Our target is a NIPSNAP domain-containing protein from Actinomycetes, and the sequence we work with may be one domain of it. The binder is a nanobody, a single antibody domain that reaches its target mainly through three loops, CDR1, CDR2 and CDR3. Every structure here is modelled, and every change in binding is computed, not measured. Residues are numbered sequentially along each chain as shown, not by an antibody scheme.

Target sequence: MSTVQLRRYQVKSGEMEGFVERWHLVLPARQQYGFEVLFAFVDRSTNQFVWAVSYEGDSDDFDAAEKRLMESPEGAAIRAEYQAADHRGRLPVELLDDMFITKVDVLHQIWPTT
Starting binder: EVQLVESGGGLVRAGGSLRLSCAASLRIPPGIRQTFGWFRQDPGKEREFVAAIIWQRDFTSYPDSVKGRFTISKDNARNAVYLQMNNLKPEDTAVYYCAVVLIDKERYTLATYWGQGTQVTVSS

Predicted complex (target, then binder):
Amino acid sequence: MSTVQLRRYQVKSGEMEGFVERWHLVLPARQQYGFEVLFAFVDRSTNQFVWAVSYEGDSDDFDAAEKRLMESPEGAAIRAEYQAADHRGRLPVELLDDMFITKVDVLHQIWPTT
Amino acid sequence: EVQLVESGGGLVRAGGSLRLSCAASLRIPPGIRQTFGWFRQDPGKEREFVAAIIWQRDFTSYPDSVKGRFTISKDNARNAVYLQMNNLKPEDTAVYYCAVVLIDKERYTLATYWGQGTQVTVSS
């Protein structure tokens, strides 16, 4: 059983390239903590970043794993890199006009079949 | 593989100061980003981030709980980082751990190494 979050970010005008670079920095840390990225896309027509992340377990397991990541040395390094790379010290969330996260605790996989 | 050796812990009265050291066994090649961090943990409590420094940029980061009292710094010659802890309070009592995160931005990989921990005890 996996918990999936679908995340859709409305990125501030002119910030997409920097946001994507910082997103790439987080990827290995997420993988180390058991997260799998299912897809990641930039929609240039709407300036949105759309991606999905999966963790084996229920929603509580997902949240606990994310907390462990954020409290880890890897999380600290990633936060510091974001702040240092942005000339205003901004965190990734400050590069967004809006953020939509849909938690899907139970997915009924229709394809591919098991 | 990087080994980290912590030192400088001990017993100090509230209001006092301590300086922790974390010496790294190897220099990291150019092109690998390295971030050192200090963490602390009391028995039965969650581990807490205390300070971080990006070696190549001298950029430092702190949580509000220690900002203004604690300072992380580096020593290039000794391949070490320090945590200067001033105006210590009883709630700062914990085992303090050094960690380093090595990031290869070209390969999108990272590795993390921890020190053994050093006890800091702040008495009233």

The target site is almost entirely helical. One stretch, from E21 to Y33, offers H24, L25 and P28. Another, from P73 to A85, offers a run of small alanines (A76, A77, A80, A84) interrupted by the acids E74 and E81. E71 and S72 lie just before it. So the surface is shallow and greasy in places, with negative charge scattered through it.

The starting binder meets this surface with all three loops and some framework. In CDR1, R33 forms a salt bridge with target E81, and T35 rests against A77. In CDR2, I54 and F59 cover the alanines around A80, while R57 and S61 make hydrogen bonds. In CDR3, V101 sits over P73 and A77, K105 reaches L25, Y108 meets H24, and L110 and T112 lie near E74. One blemish is framework E46, an acid close to the target's own acid E71. This design is our first reference; a swap is carried forward only when its trial replaces the reference.

Trial 1 makes two CDR2 swaps, F59->I and S61->T. F59 lies against target A80, Q83 and A84, and S61 hydrogen-bonds to Q83. The prediction shows essentially no change, so the reference stays. I59 keeps only Q83, and T61 has no steady contact, but E46 no longer crowds E71. Perhaps the easing of that like-charge clash offsets the lost contacts.

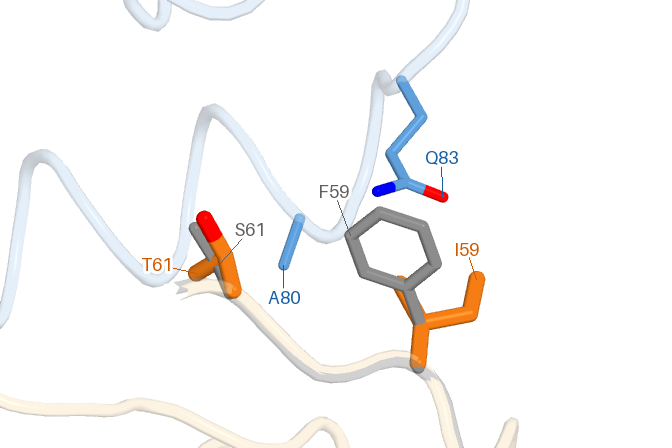
F59->I and S61->T beside target A80 and Q83, with the old side chains gray, the new ones orange and the target's residues blue. Here and below, any dashes link polar atoms that lie close in one sampled model; the text counts only contacts that most of the models share.

Trial 2 changes three CDR3 residues: V101->Y, Y108->S and T112->N. In the reference, V101 covers target P73 and A77, Y108 meets H24, and T112 touches P73 and E74 and hydrogen-bonds to E74. The result is a large predicted loss, and the reference stays. The model finds no reliable placement for the new binder, so no new contacts can be read. Y101 is much bulkier than valine and S108 gives up an aromatic ring; either could hurt, but the trial cannot separate them.

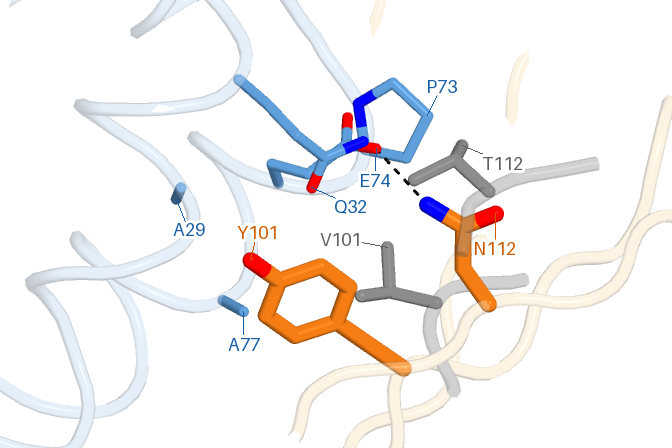
V101->Y and T112->N, with target A29, Q32, P73, E74 and A77.

Trial 3 pairs I28->T in CDR1 with K105->Y in CDR3. I28 has no steady contact with the target, while K105 lies along L25. Together they bring a predicted gain, and both swaps enter the reference. Y105 now covers L25 and P28, and neighboring Y108 also reaches L27. An aromatic ring plausibly suits this greasy patch better than a charged lysine, though T28, still without contact, may contribute too.

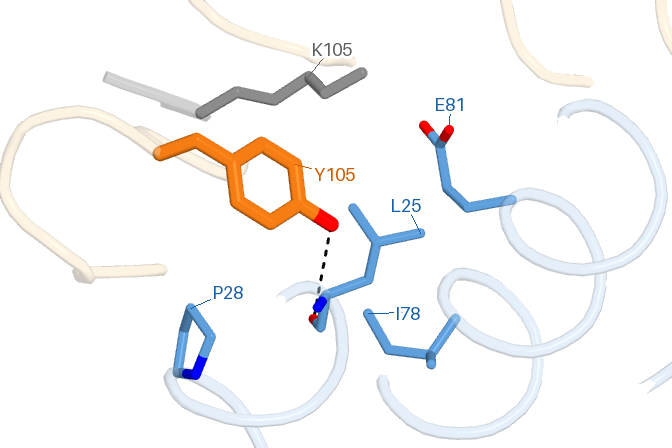
K105->Y, with target L25, P28, I78 and E81.

Trial 4 is a single swap, V101->K. In the updated reference, V101 touches target P73, E74 and A77. A large predicted loss follows, so valine remains. The modelled complex does not settle into a dependable arrangement. Lysine could in principle pair with acidic E74, but its long, charged chain probably sits poorly against the proline and alanine.

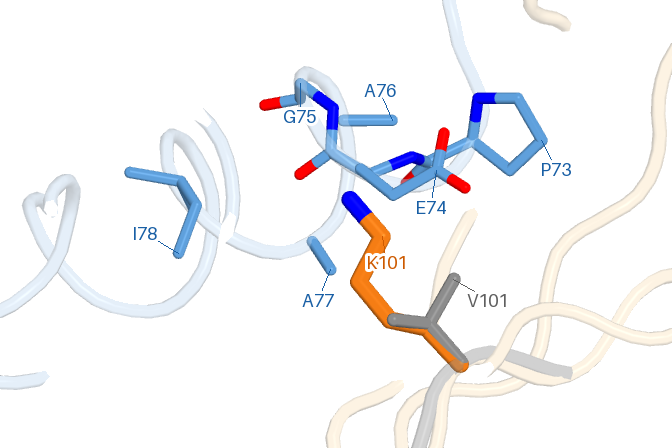
V101->K, the variant laid onto the earlier design's pose, with target P73, E74, G75, A76, A77 and I78.

Trial 5 combines F59->W and S61->K in CDR2 with V101->I in CDR3. F59 covers target A80, Q83 and A84, S61 hydrogen-bonds to Q83, and V101 sits on P73, E74 and A77. Predicted binding drops heavily, and none of the three is kept. Again there is no trustworthy pose to inspect. All three side chains grow, which may crowd a surface lined with alanines, but the blame cannot be divided.

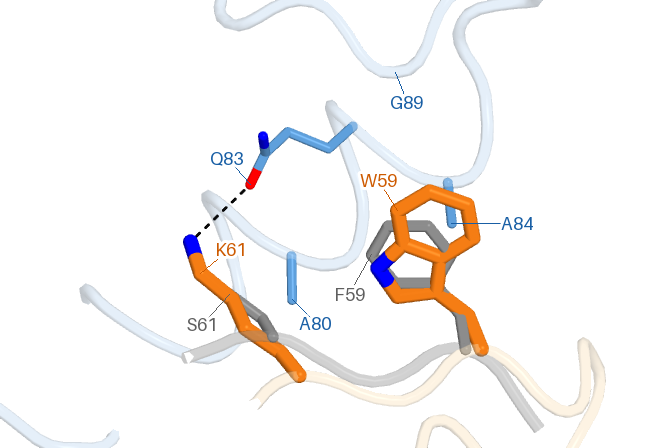
F59->W and S61->K, with target A80, Q83, A84 and G89.

Trial 6 tries F59->W again, now with V101->T and L110->P in CDR3. The contacts of F59 and V101 are as before, and L110 lies against target P28, A29 and E74. This too is a large predicted loss, and the reference is unchanged. The new placement is uncertain. Threonine is close to valine in size but more polar, and proline restricts the loop's backbone; either change, or the tryptophan, could be at fault.

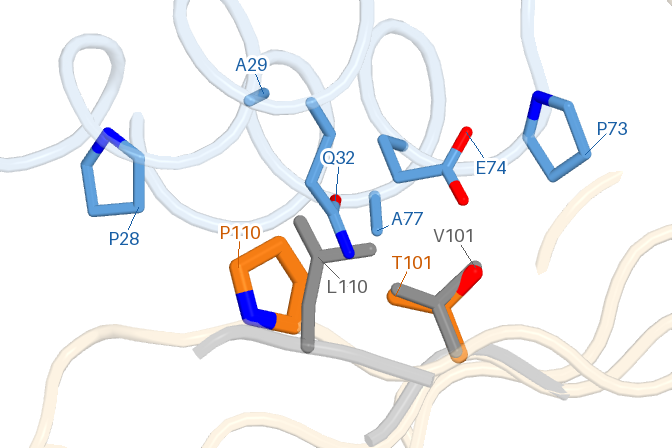
L110->P and V101->T, with target P28, A29, Q32, P73, E74 and A77.

Trial 7 moves to CDR1 with P30->S, at a position that has no steady contact with the target. The outcome is a predicted gain, and S30 joins the reference. It still touches nothing itself. Elsewhere, the backbone of F49 now hydrogen-bonds to target E71, I103 reaches L25 and E81, and E46 no longer crowds E71, while Y108 loses L27. Serine restrains a backbone less than proline does, so the benefit may come from a small resettling of the binder.

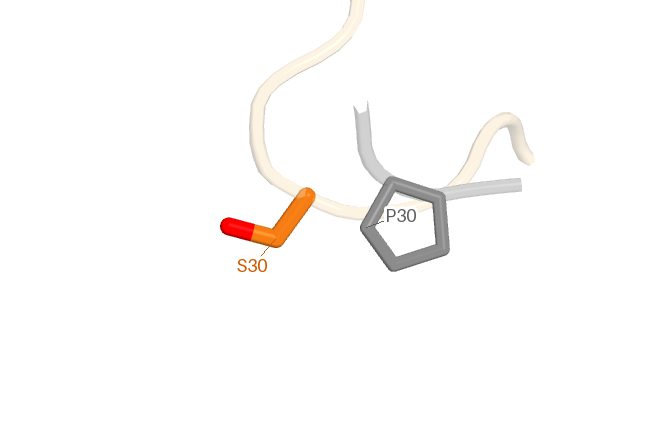
P30->S in CDR1, where no target residue is close enough to be drawn.

Trial 8 replaces three CDR3 residues: V101->G, Y105->R and Y108->Q. V101 sits on target P73 and A77, Y105 touches L25 and E81 and hydrogen-bonds to E81, and Y108 meets H24. The prediction is a large loss, and the reference holds. The binder shifts to a different pose, in which G101 only grazes A40 and F41, R105 hydrogen-bonds to Q31, and Q108 still meets H24. Removing greasy and aromatic surface at all three positions probably weakens the original fit.

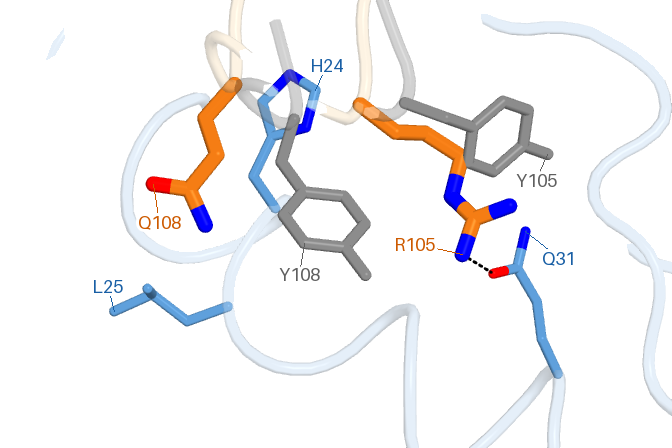
Y105->R and Y108->Q, the old binder laid onto the new pose, with target H24, L25 and Q31.

Trial 9 isolates one of those positions with Y108->N. The tyrosine rests on target H24. Here we see a predicted loss, though not a drastic one, and Y108 stays. N108 leaves H24 and comes only marginally near P28. A short polar side chain likely cannot replace the broad surface of an aromatic ring.

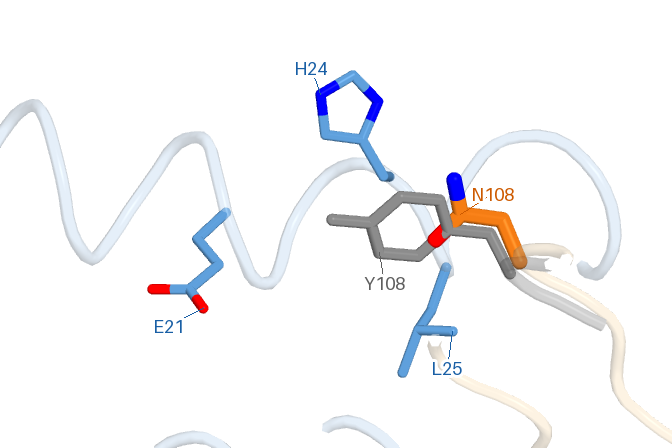
Y108->N, with target E21, H24 and L25.

Trial 10 makes two CDR1 swaps, T28->I and Q34->Y. The first restores the starting residue, and neither position has a steady target contact. Predicted binding falls sharply, so T28 and Q34 remain. The new residues touch nothing either, but the hydrogen bond from F49's backbone to E71 disappears. That hints at an indirect disturbance; the contacts do not show which swap causes it.

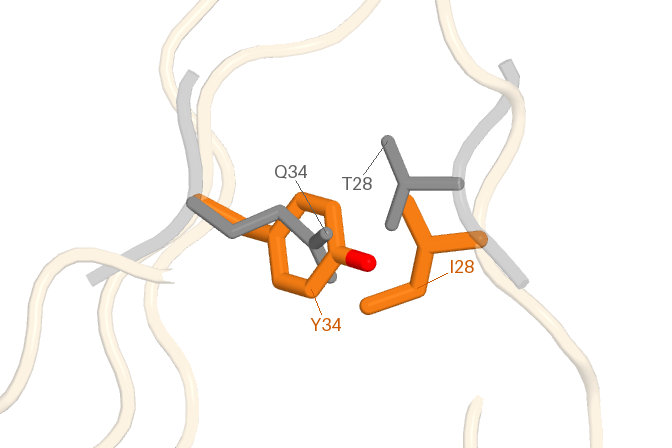
T28->I and Q34->Y in CDR1, where no target residue is close enough to be drawn.

Trial 11 joins two conservative swaps, T35->S in CDR1 and Y108->F in CDR3. T35 rests on target A77 and Y108 on H24. Despite the mild chemistry, the model predicts a large loss, and neither is adopted. S35 still meets A77 and F108 still meets H24, though F49's backbone bond to E71 is lost again. Serine lacks threonine's methyl group and phenylalanine lacks tyrosine's hydroxyl, but the contacts do not explain so big a drop.

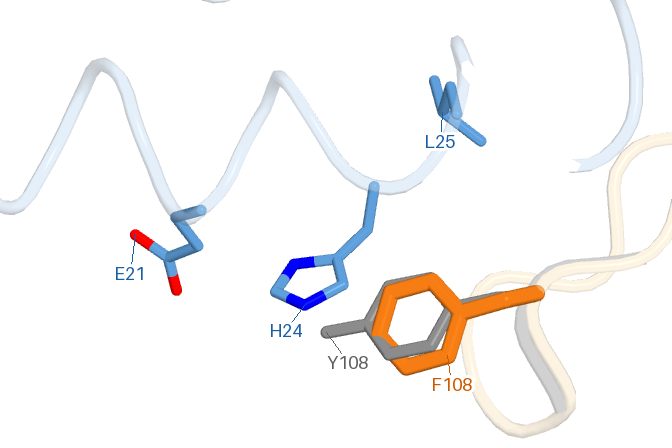
Y108->F, with target E21, H24 and L25.

Trial 12 is V101->L alone, over target P73 and A77. It brings a large predicted loss, and valine stays. No settled pose emerges. Leucine is just as greasy but larger, so size may matter here as well as polarity.

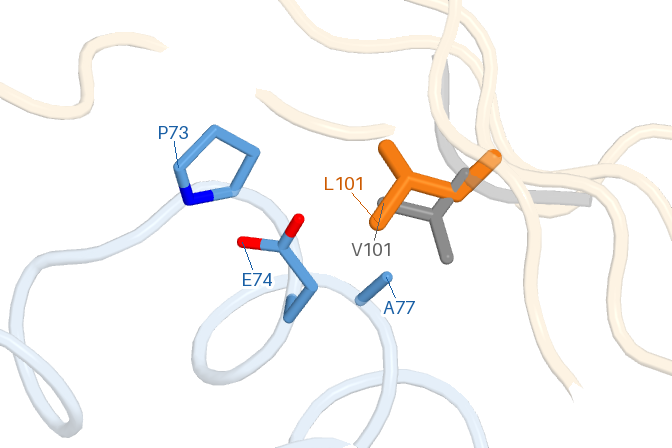
V101->L, with target P73, E74 and A77.

Trial 13 swaps L110->S in CDR3, where leucine lies against target A29. The result is a predicted loss, and L110 is retained. S110 does gain polar contacts: it touches P28, hydrogen-bonds to P28's backbone and also bonds to Q32. But I103 loses L25 and E81, F49's backbone loses E71, and E46 again crowds E71. The new hydrogen bonds probably do not repay the lost greasy surface and the wider disturbance.

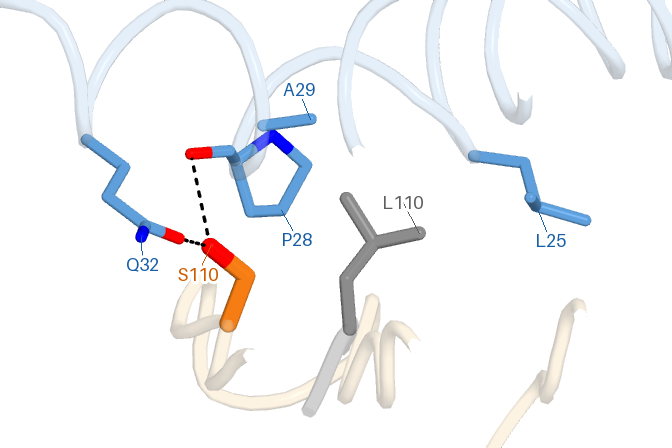
L110->S, with target L25, P28, A29 and Q32.

Trial 14 combines Q34->S in CDR1 with E106->P and A111->T in CDR3. None of the three old residues has a steady target contact. Together they give a predicted gain, and all three enter the reference. The new residues remain out of contact, but F39 now reaches target A76 and L110's backbone hydrogen-bonds to Q32. The likeliest benefit is indirect, through loop shape, and it cannot be assigned to any one swap.

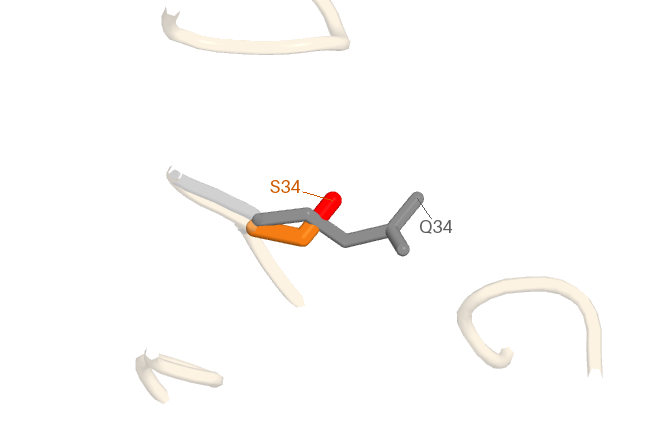
Q34->S in CDR1, where no target residue is close enough to be drawn.

Trial 15 repeats V101->L on this updated reference, where V101 again covers target P73 and A77. Once more the predicted loss is large, and valine stays. This time L101 is clearly placed and touches P73, E74 and A77, yet L110 lets go of L25. The extra bulk may push its surroundings slightly out of place.

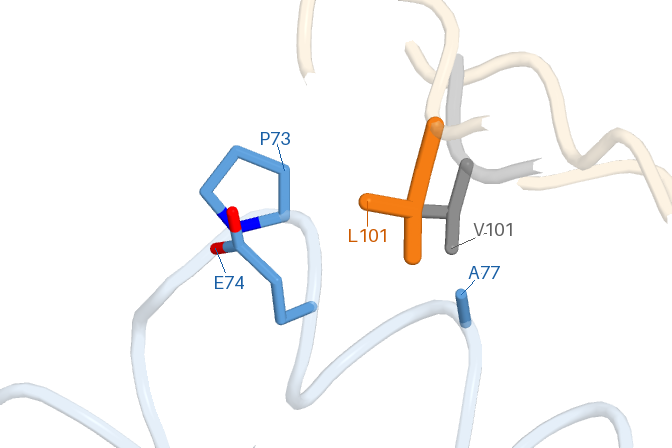
V101->L on the updated reference, with target P73, E74 and A77.

Trial 16 swaps T35->R in CDR1, where threonine rests on target A77. A large predicted loss results, and T35 stays. The model offers no reliable pose. A long, charged arginine is probably a poor match for a small alanine.

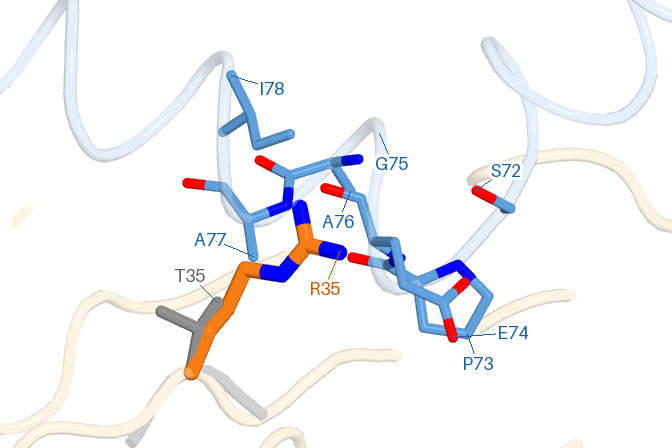
T35->R, the variant laid onto the earlier design's pose, with target S72, P73, E74, G75, A76, A77 and I78.

The overall best is therefore the reference set in trial 14. It carries I28->T, P30->S, Q34->S, K105->Y, E106->P and A111->T, and its predicted gain over the starting binder is large.

Final binder: EVQLVESGGGLVRAGGSLRLSCAASLRTPSGIRSTFGWFRQDPGKEREFVAAIIWQRDFTSYPDSVKGRFTISKDNARNAVYLQMNNLKPEDTAVYYCAVVLIDYPRYTLTTYWGQGTQVTVSS

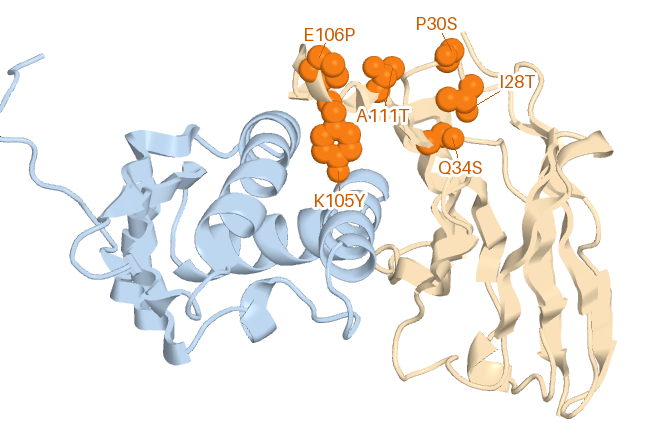
The whole final complex, with the target pale blue, the binder pale orange and the side chains that differ from the start shown as orange spheres.

What does this target want from a binder? The predictions favor a compact, greasy side chain at 101, facing P73 and A77. Valine outlasts every alternative: lysine and leucine fail alone, while tyrosine, isoleucine, threonine and glycine fail in company. At 108 they favor tyrosine against H24; asparagine alone is worse, and serine, glutamine and phenylalanine appear only in losing combinations. At 110, leucine suits the patch around L25 and P28 better than serine, and proline is suspect. At 35, small threonine fits A77, arginine is to be avoided, and serine remains unresolved.

At 105, tyrosine looks better than lysine beside L25 and E81, though it arrived with T28, and arginine failed only in a group. Position 59 is less clear: isoleucine was tolerated alongside T61, while tryptophan appeared only in losing sets. R33, paired with acidic E81, was never varied, but its positive charge makes chemical sense and is worth keeping.

Finally, residues that touch nothing still matter. P30->S helps by itself in the predictions, and the swaps at 34, 106 and 111 help as a group, whereas isoleucine at 28 with tyrosine at 34 does harm. The general advice is to keep contact residues matched in size and greasiness to this shallow, alanine-rich surface, avoid bulk or charge over its small residues, and look to the supporting loop positions for further gains.